# Mutations at the interface of a minibinder and a Mobiluncus HIRAN domain

The binder covered a broad surface of a HIRAN domain-containing protein from Mobiluncus, running from aromatic and basic side chains on the N-terminal helices to a pair of tryptophans and nearby strands. All structures and binding outcomes described here were computed, not measured.

Target sequence: MGFKEFAEKAAKTSLDLSIKAGKAGFQAVKDHRARTQGYNIEVETDGFNIAGATFHQSALRKFAKWWGVTRDGSHVSVQVALQPDKGNKADKDAIAVISPKTSELLGYVPRDVTPKIWAIAPKTGRGKTWQIVAPAEMFWWENKQIYLIRIYA

Starting minibinder, 92 residues: MKVENLFQFELLSPEEQDDALAIIAIASARAMKEQHPGKSNEEIFKMLQDFVIDDYKNNPSDYKIKSDRAAIKIFSELFELMIFVLELLEKQ

Structure prediction before any mutation:
Amino acid sequence: MGFKEFAEKAAKTSLDLSIKAGKAGFQAVKDHRARTQGYNIEVETDGFNIAGATFHQSALRKFAKWWGVTRDGSHVSVQVALQPDKGNKADKDAIAVISPKTSELLGYVPRDVTPKIWAIAPKTGRGKTWQIVAPAEMFWWENKQIYLIRIYA
Amino acid sequence: MKVENLFQFELLSPEEQDDALAIIAIASARAMKEQHPGKSNEEIFKMLQDFVIDDYKNNPSDYKIKSDRAAIKIFSELFELMIFVLELLEKQ
Repeated sequence: MGFKEFAEKAAKTSLDLSIKAGKAGFQAVKDHRARTQGYNIEVETDGFNIAGATFHQSALRKFAKWWGVTRDGSHVSVQVALQPDKGNKADKDAIAVISPKTSELLGYVPRDVTPKIWAIAPKTGRGKTWQIVAPAEMFWWENKQIYLIRIYA
Repeated sequence: MKVENLFQFELLSPEEQDDALAIIAIASARAMKEQHPGKSNEEIFKMLQDFVIDDYKNNPSDYKIKSDRAAIKIFSELFELMIFVLELLEKQ
């Protein structure tokens, strides 16, 4: 039985067993998505690796554990949030890559990519803060002995 | 939403896709946890990820997704919801 058939069977069983409990869980998931939704970005071309991963391995190890990323080199689909790093005195245009769940800093968007992200980020009269939730892959990079994230926005 | 429409992603409106992802995450996480009551949420989540990716690789036409790039986007959202649901179920 493939996952599609498994999930369809499970969904049919869940609806039959408890409509009240199913509705509460469904609403909780919908509320969660509303709280965590940001702007989606679409990058037609290749992705990019986060910068500074070597300096954020404590946070990356926690993130890897949460997403189930092992040290076997497999690429695991994850989600990250991109936002301005407003406290960064060294680079006013820096874009932080953070965990959507904990807001822990995982790394940065590379400097050669930041103009592209700023170009598509929302601009408002308040224009000072935004967050973009982006698809990514996380993996253990055997040669460097670190966790790394590649973002495909 | 009807169960037979859950995986017709390219035909679903954005709201329908949100609903489908929520239903899939809840149903699959509950069922997997019931089948593996001694496993941690991390172990169950890895099993779910492997299950989704393997099924997609072996049966891509079953998923009605335009491209592998689109599938990565959809699956990253699904996996985040699966983690949330596993944590939600633990609090019950």

Each step mutated the reference, meaning the best design so far. Residues belong to the binder unless identified as the target's.

## The N-terminal helix and strands of the target

Step 1 combined F7->I, F51->L and V85->I, and was predicted to leave binding about the same. Loop residue 7 lost its hold on target F3, K4, A7 and E8, while L51 in helix 2 kept target G2, F3 and F6 but lost target M1. New helix 3 packing, including I85 against target V29, may have compensated.

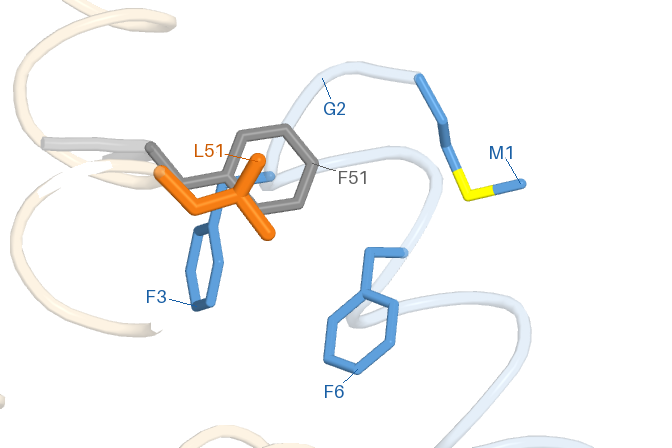
F51->L beside target M1, G2, F3 and F6, with the old side chain gray, the new one orange and the target residues blue. These views use one predicted model apiece and draw its polar contacts as dashes; the text counts only contacts that most of the models share.

Step 2, R69->K in helix 3, was computed to be neutral. Arginine had hydrogen-bonded to the backbone of target T45 and A153, whereas lysine found no stable partner. Those bonds therefore seemed dispensable, at least with the positive charge retained.

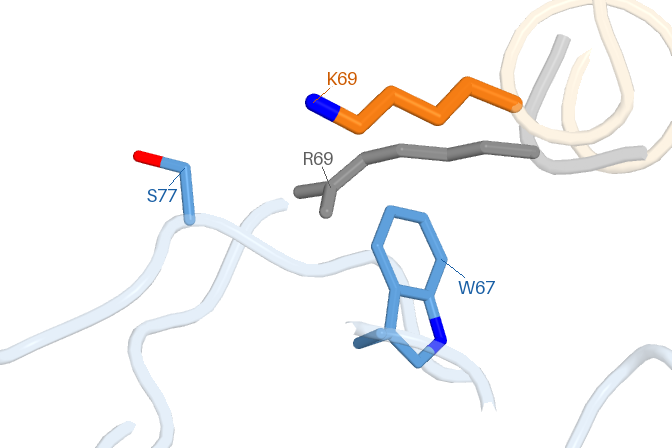
R69->K with target W67 and S77, the old binder superposed on the new pose.

In step 3, V3->N, A27->W and Q49->V were strongly disfavored by the calculation, and no reliable binding mode emerged. A27 in helix 1 had rested against target A10 and A11, where tryptophan probably lacked room. However, V3 had also packed against that helix and Q49 had grazed target W67, so no single mutation could be blamed.

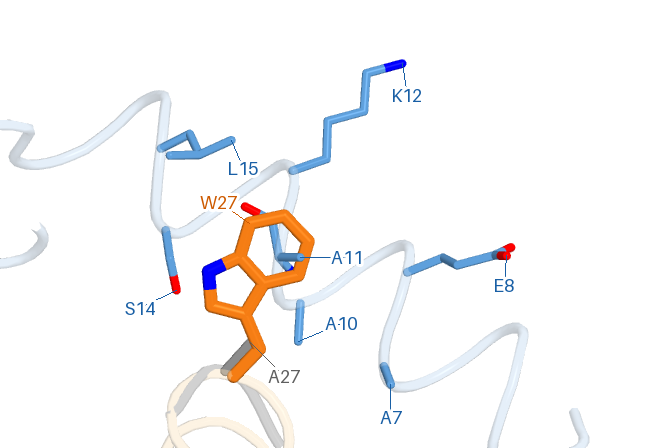
A27->W overlaid on the earlier pose, near target A10, A11 and S14.

S76->A, in step 4, was predicted to impair binding and left the binder's placement uncertain. This helix 3 serine had sat against target P135. Alanine removes only the hydroxyl, suggesting a role for that group, although the contacts did not reveal one.

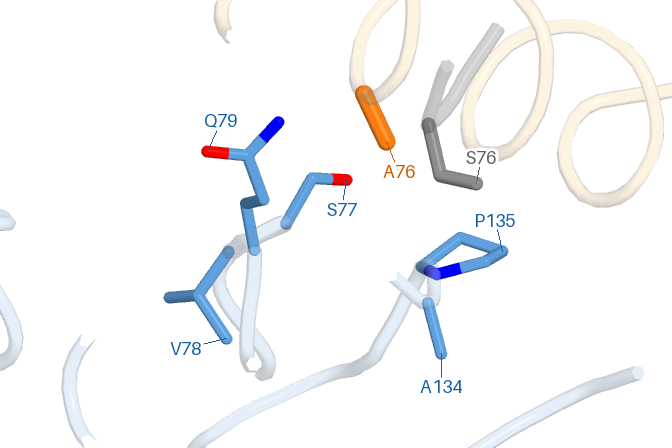
S76->A beside target S77, V78, Q79 and P135.

Step 5 introduced S28->I, Y63->V and R69->L, which together were computed to be highly unfavorable. The complex could not be modelled with confidence. In the reference, S28 had lain against target F3 and F6, Y63 against target K4, and R69 against the target backbone. Crowding at 28 or lost charge at 69 were possible causes, neither tested alone.

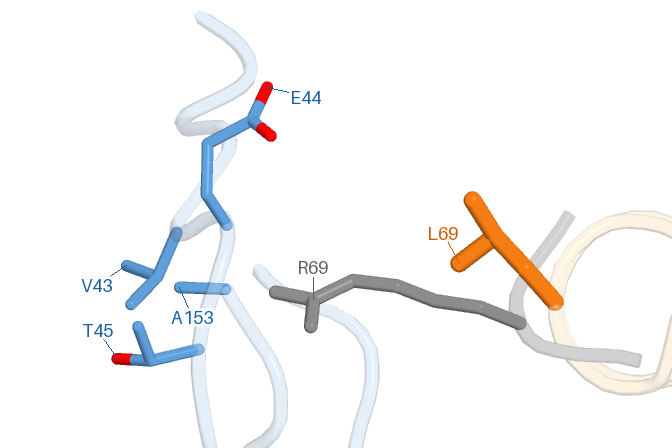
R69->L overlaid on the earlier pose, near target E44, T45 and A153.

## The aromatic patches and adjoining strands

Step 6, F45->L in helix 2, was predicted to improve binding greatly and became the reference. Leucine packed against target W67, as phenylalanine had. Elsewhere, K46 gained a salt bridge to target D72 and F79 reached target V76, although D50 also approached the like-charged target D72. The smaller hydrophobic side chain may have let the helices settle more closely.

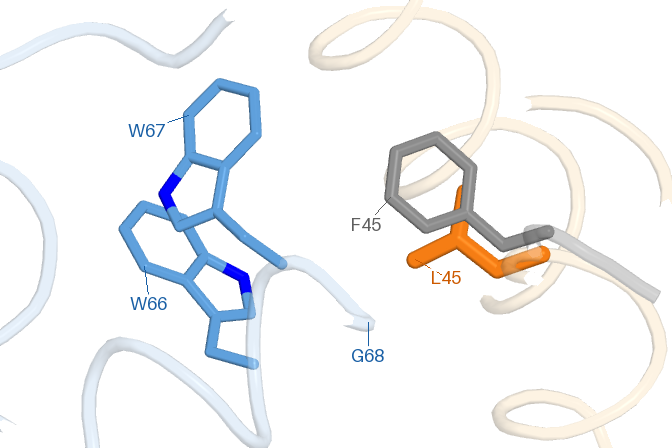
F45->L beside target W66, W67 and G68.

The calculation strongly disfavored step 7, comprising R69->F, I72->H and S76->F, and gave no dependable pose. Along helix 3, R69 had bonded to the target backbone, I72 had met target E137 and Y152, and S76 had fitted against target S77, V78 and P135. The rings together may have been too bulky for this face.

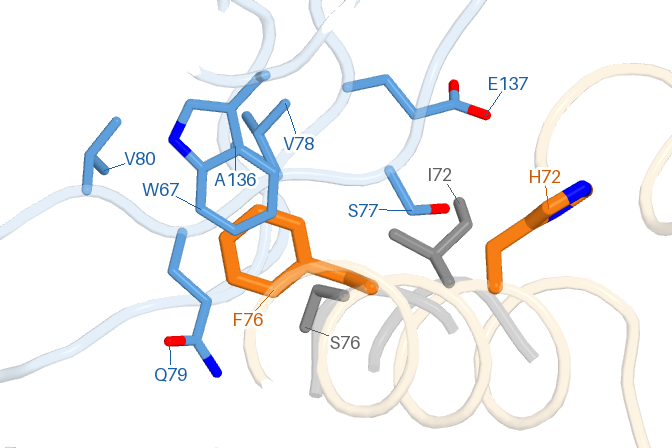
S76->F and I72->H overlaid on the earlier pose, near target S77, V78, Q79 and E137.

M82->F made no appreciable predicted difference in step 8 and was not retained. Either side chain reached from helix 3 to target F3, suggesting room for different hydrophobic shapes, though L45 lost contact with target W67.

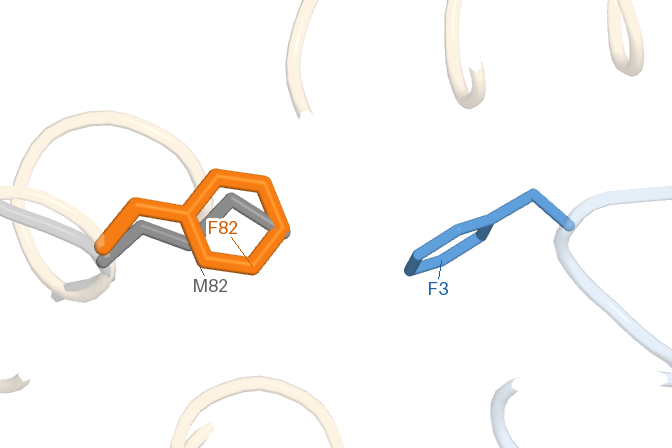
M82->F beside target F3.

## Helix 1 and its surroundings

Step 9 joined Q17->R, R30->E and D62->N, a set computed to be favorable and carried forward as the reference. In helix 1, residue 17 still had no lasting target contact, and residue 30 grazed target S14 but no longer target L17. Loop residue 62 stayed against target K4, and D18 gained packing against target K30. These small changes did not clearly explain the gain.

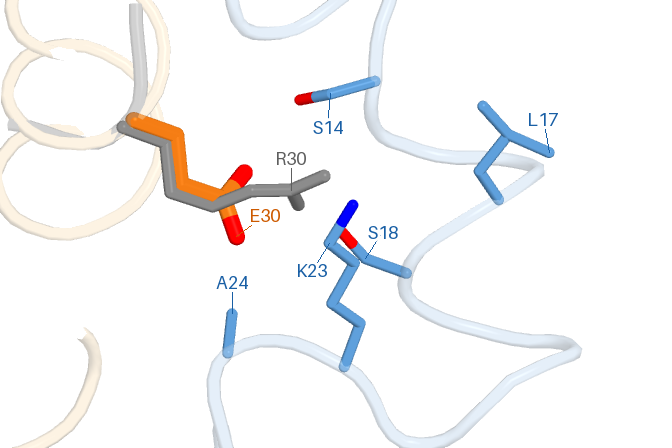
R30->E near target S14, L17 and K23.

In step 10, A27->N, K46->N and E77->S were predicted to impair binding severely. N27 still met target A10 and A11, but the salt bridges from K46 to target D72 and from E77 to target R33 disappeared. The binder shifted, and L45 parted from target W67. The lost charge pairs plausibly mattered, though their effect could not be separated from that of a larger, polar residue at 27.

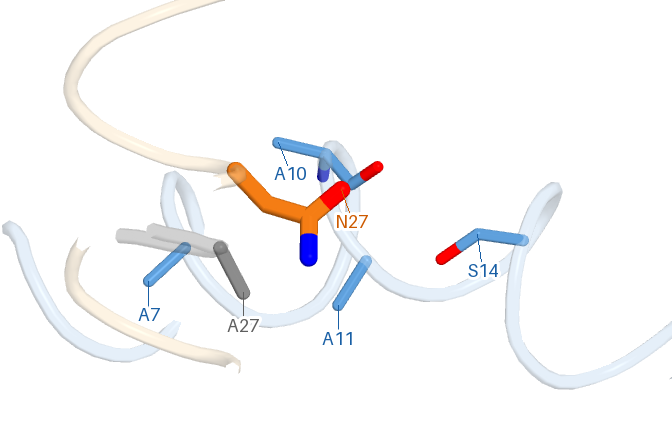
A27->N beside target A7, A10, A11 and S14.

Step 11, with S28->L, F51->I and Y63->V, was disfavored by the calculation. L28 retained only target F6, and I51 only target F3. Although V63 now packed against target F3, I24 and M82 lost it. The mutations appeared to loosen the hydrophobic cluster around these target phenylalanines.

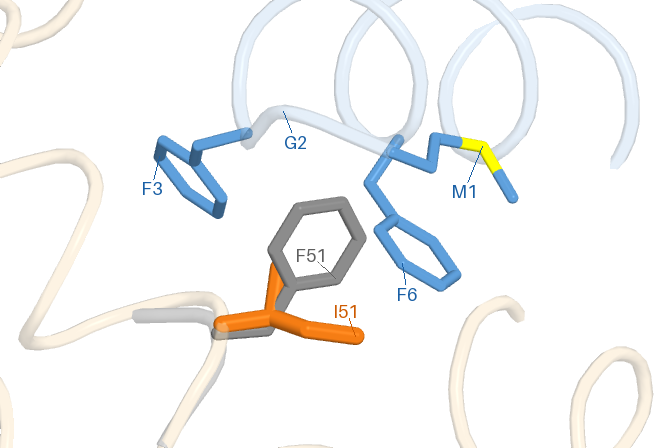
F51->I beside target M1, G2, F3 and F6.

Predicted binding was essentially unchanged by E30->D in step 12, so the reference stood. The shorter acid gave up a glancing contact with target S14, consistent with a peripheral position, while E42 gained a salt bridge to target K65.

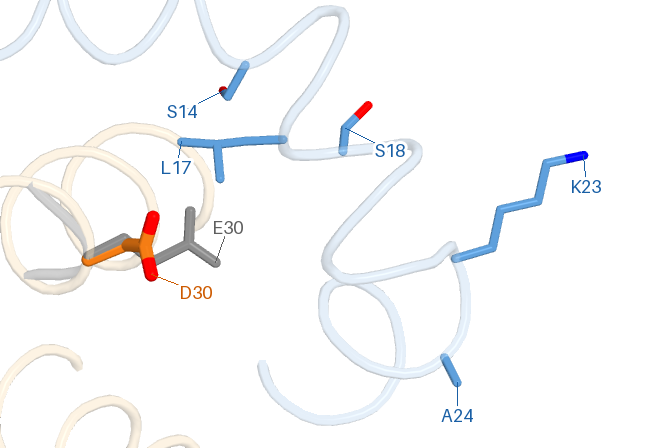
E30->D near target S14, L17 and K23.

## Helix 3 and the terminal loops

Step 13, S76->K, was computed to be very unfavorable. Lysine kept none of the serine's packing against target S77, V78 and P135. The binder moved, separating L45 from target W67 and K46 from target T70 and D72. A long, charged side chain probably could not fit this close approach.

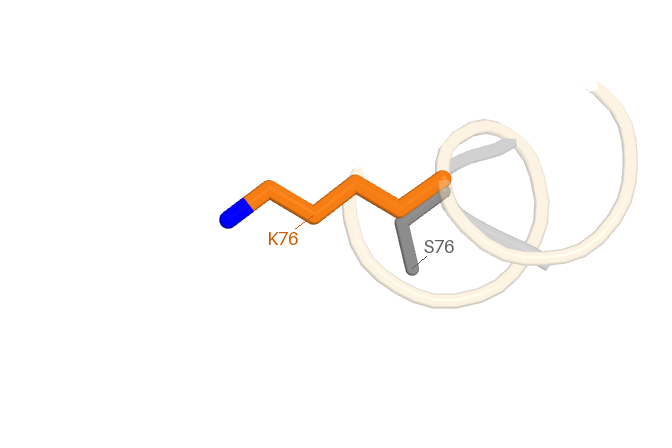
S76->K, with the old binder superposed on the new pose and no target residue near enough to draw.

The calculation was indifferent to Q92->E in step 14, and the mutation was dropped. Neither C-terminal side chain engaged the target steadily, and the loss of packing between Q49 and target V76 carried no evident cost.

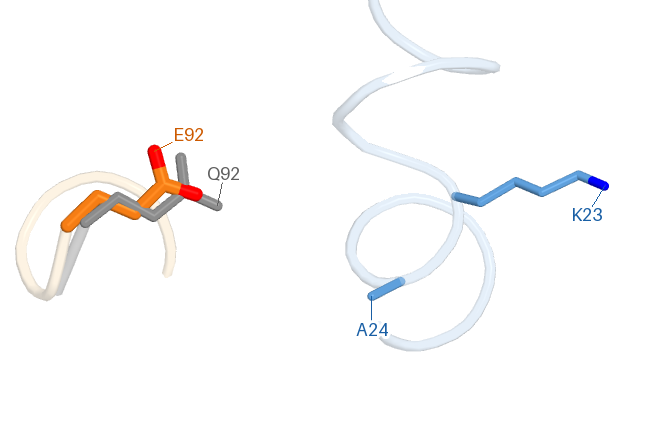
Q92->E with target K23 and A24.

E30->Q, I72->R and F84->M, combined in step 15, were predicted to impair binding greatly. Each position kept its partners: Q30 grazed target S14, R72 met target E137 and Y152, and M84 met target A28, V29 and H32. Packing was lost elsewhere, between D18 and target K30, A22 and target V29, and S76 and target P135. The contacts did not identify the mutation responsible.

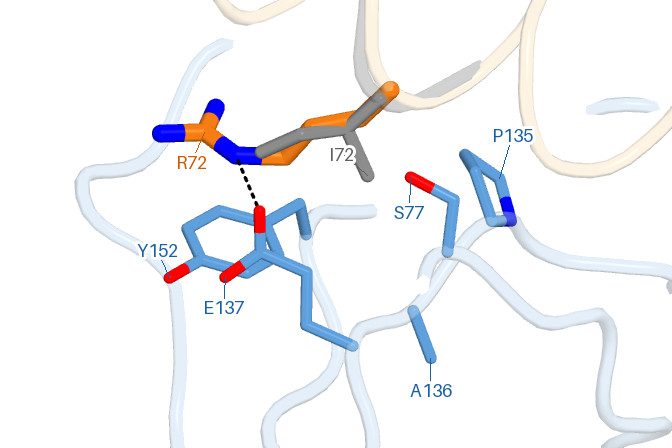
I72->R beside target P135, E137 and Y152.

Step 16, F7->R, was computed to be unfavorable. Phenylalanine had covered target F3, K4, A7 and E8, whereas arginine touched only the like-charged target K4. V3, I24 and A27 also lost contacts along that target helix, despite gains elsewhere. Because isoleucine had been tolerated within step 1, charge repulsion may have mattered beyond the loss of the ring.

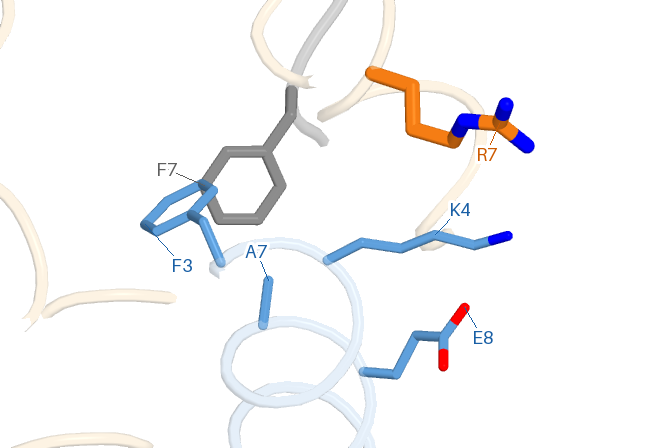
F7->R beside target F3, K4, A7 and E8.

## The interface as a whole

The best design came from step 9 and carried Q17->R, R30->E, F45->L and D62->N. It was predicted to bind far better than the starting design.

Final sequence: MKVENLFQFELLSPEERDDALAIIAIASAEAMKEQHPGKSNEEILKMLQDFVIDDYKNNPSNYKIKSDRAAIKIFSELFELMIFVLELLEKQ

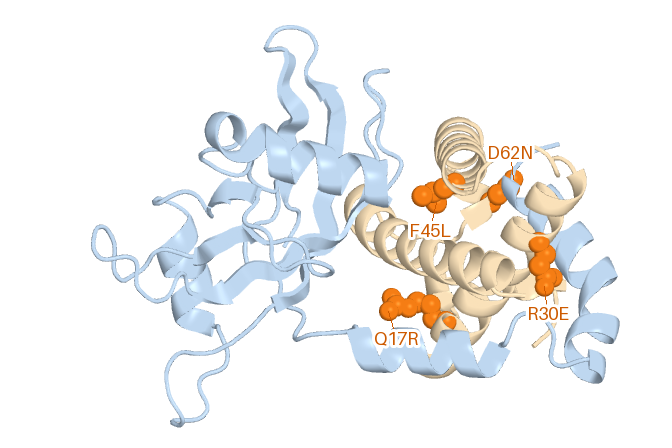
The final complex, with the target pale blue, the binder pale orange and side chains that differ from the start as orange spheres.

The predictions favored hydrophobic coverage of two aromatic patches: F7, I24, F51 and M82 around target F3, and L45, F79 and I83 around target W67. Leucine in place of phenylalanine at 45 was the only gain traced to one mutation. The favored design also paired acidic D18, D19 and E77 with target K30 and R33, and basic K46 with target D72.

Against the target strands, serine at 76 was preferred to both alanine and lysine. Small residues at 27 and 28 also appeared preferable, though that evidence came only from combined mutations. Conservative changes at 30, 69, 82 and 92 were tolerated. The calculations argued against bulk at 76, arginine beside target K4 and, less certainly, removal of the salt bridges at 46 and 77.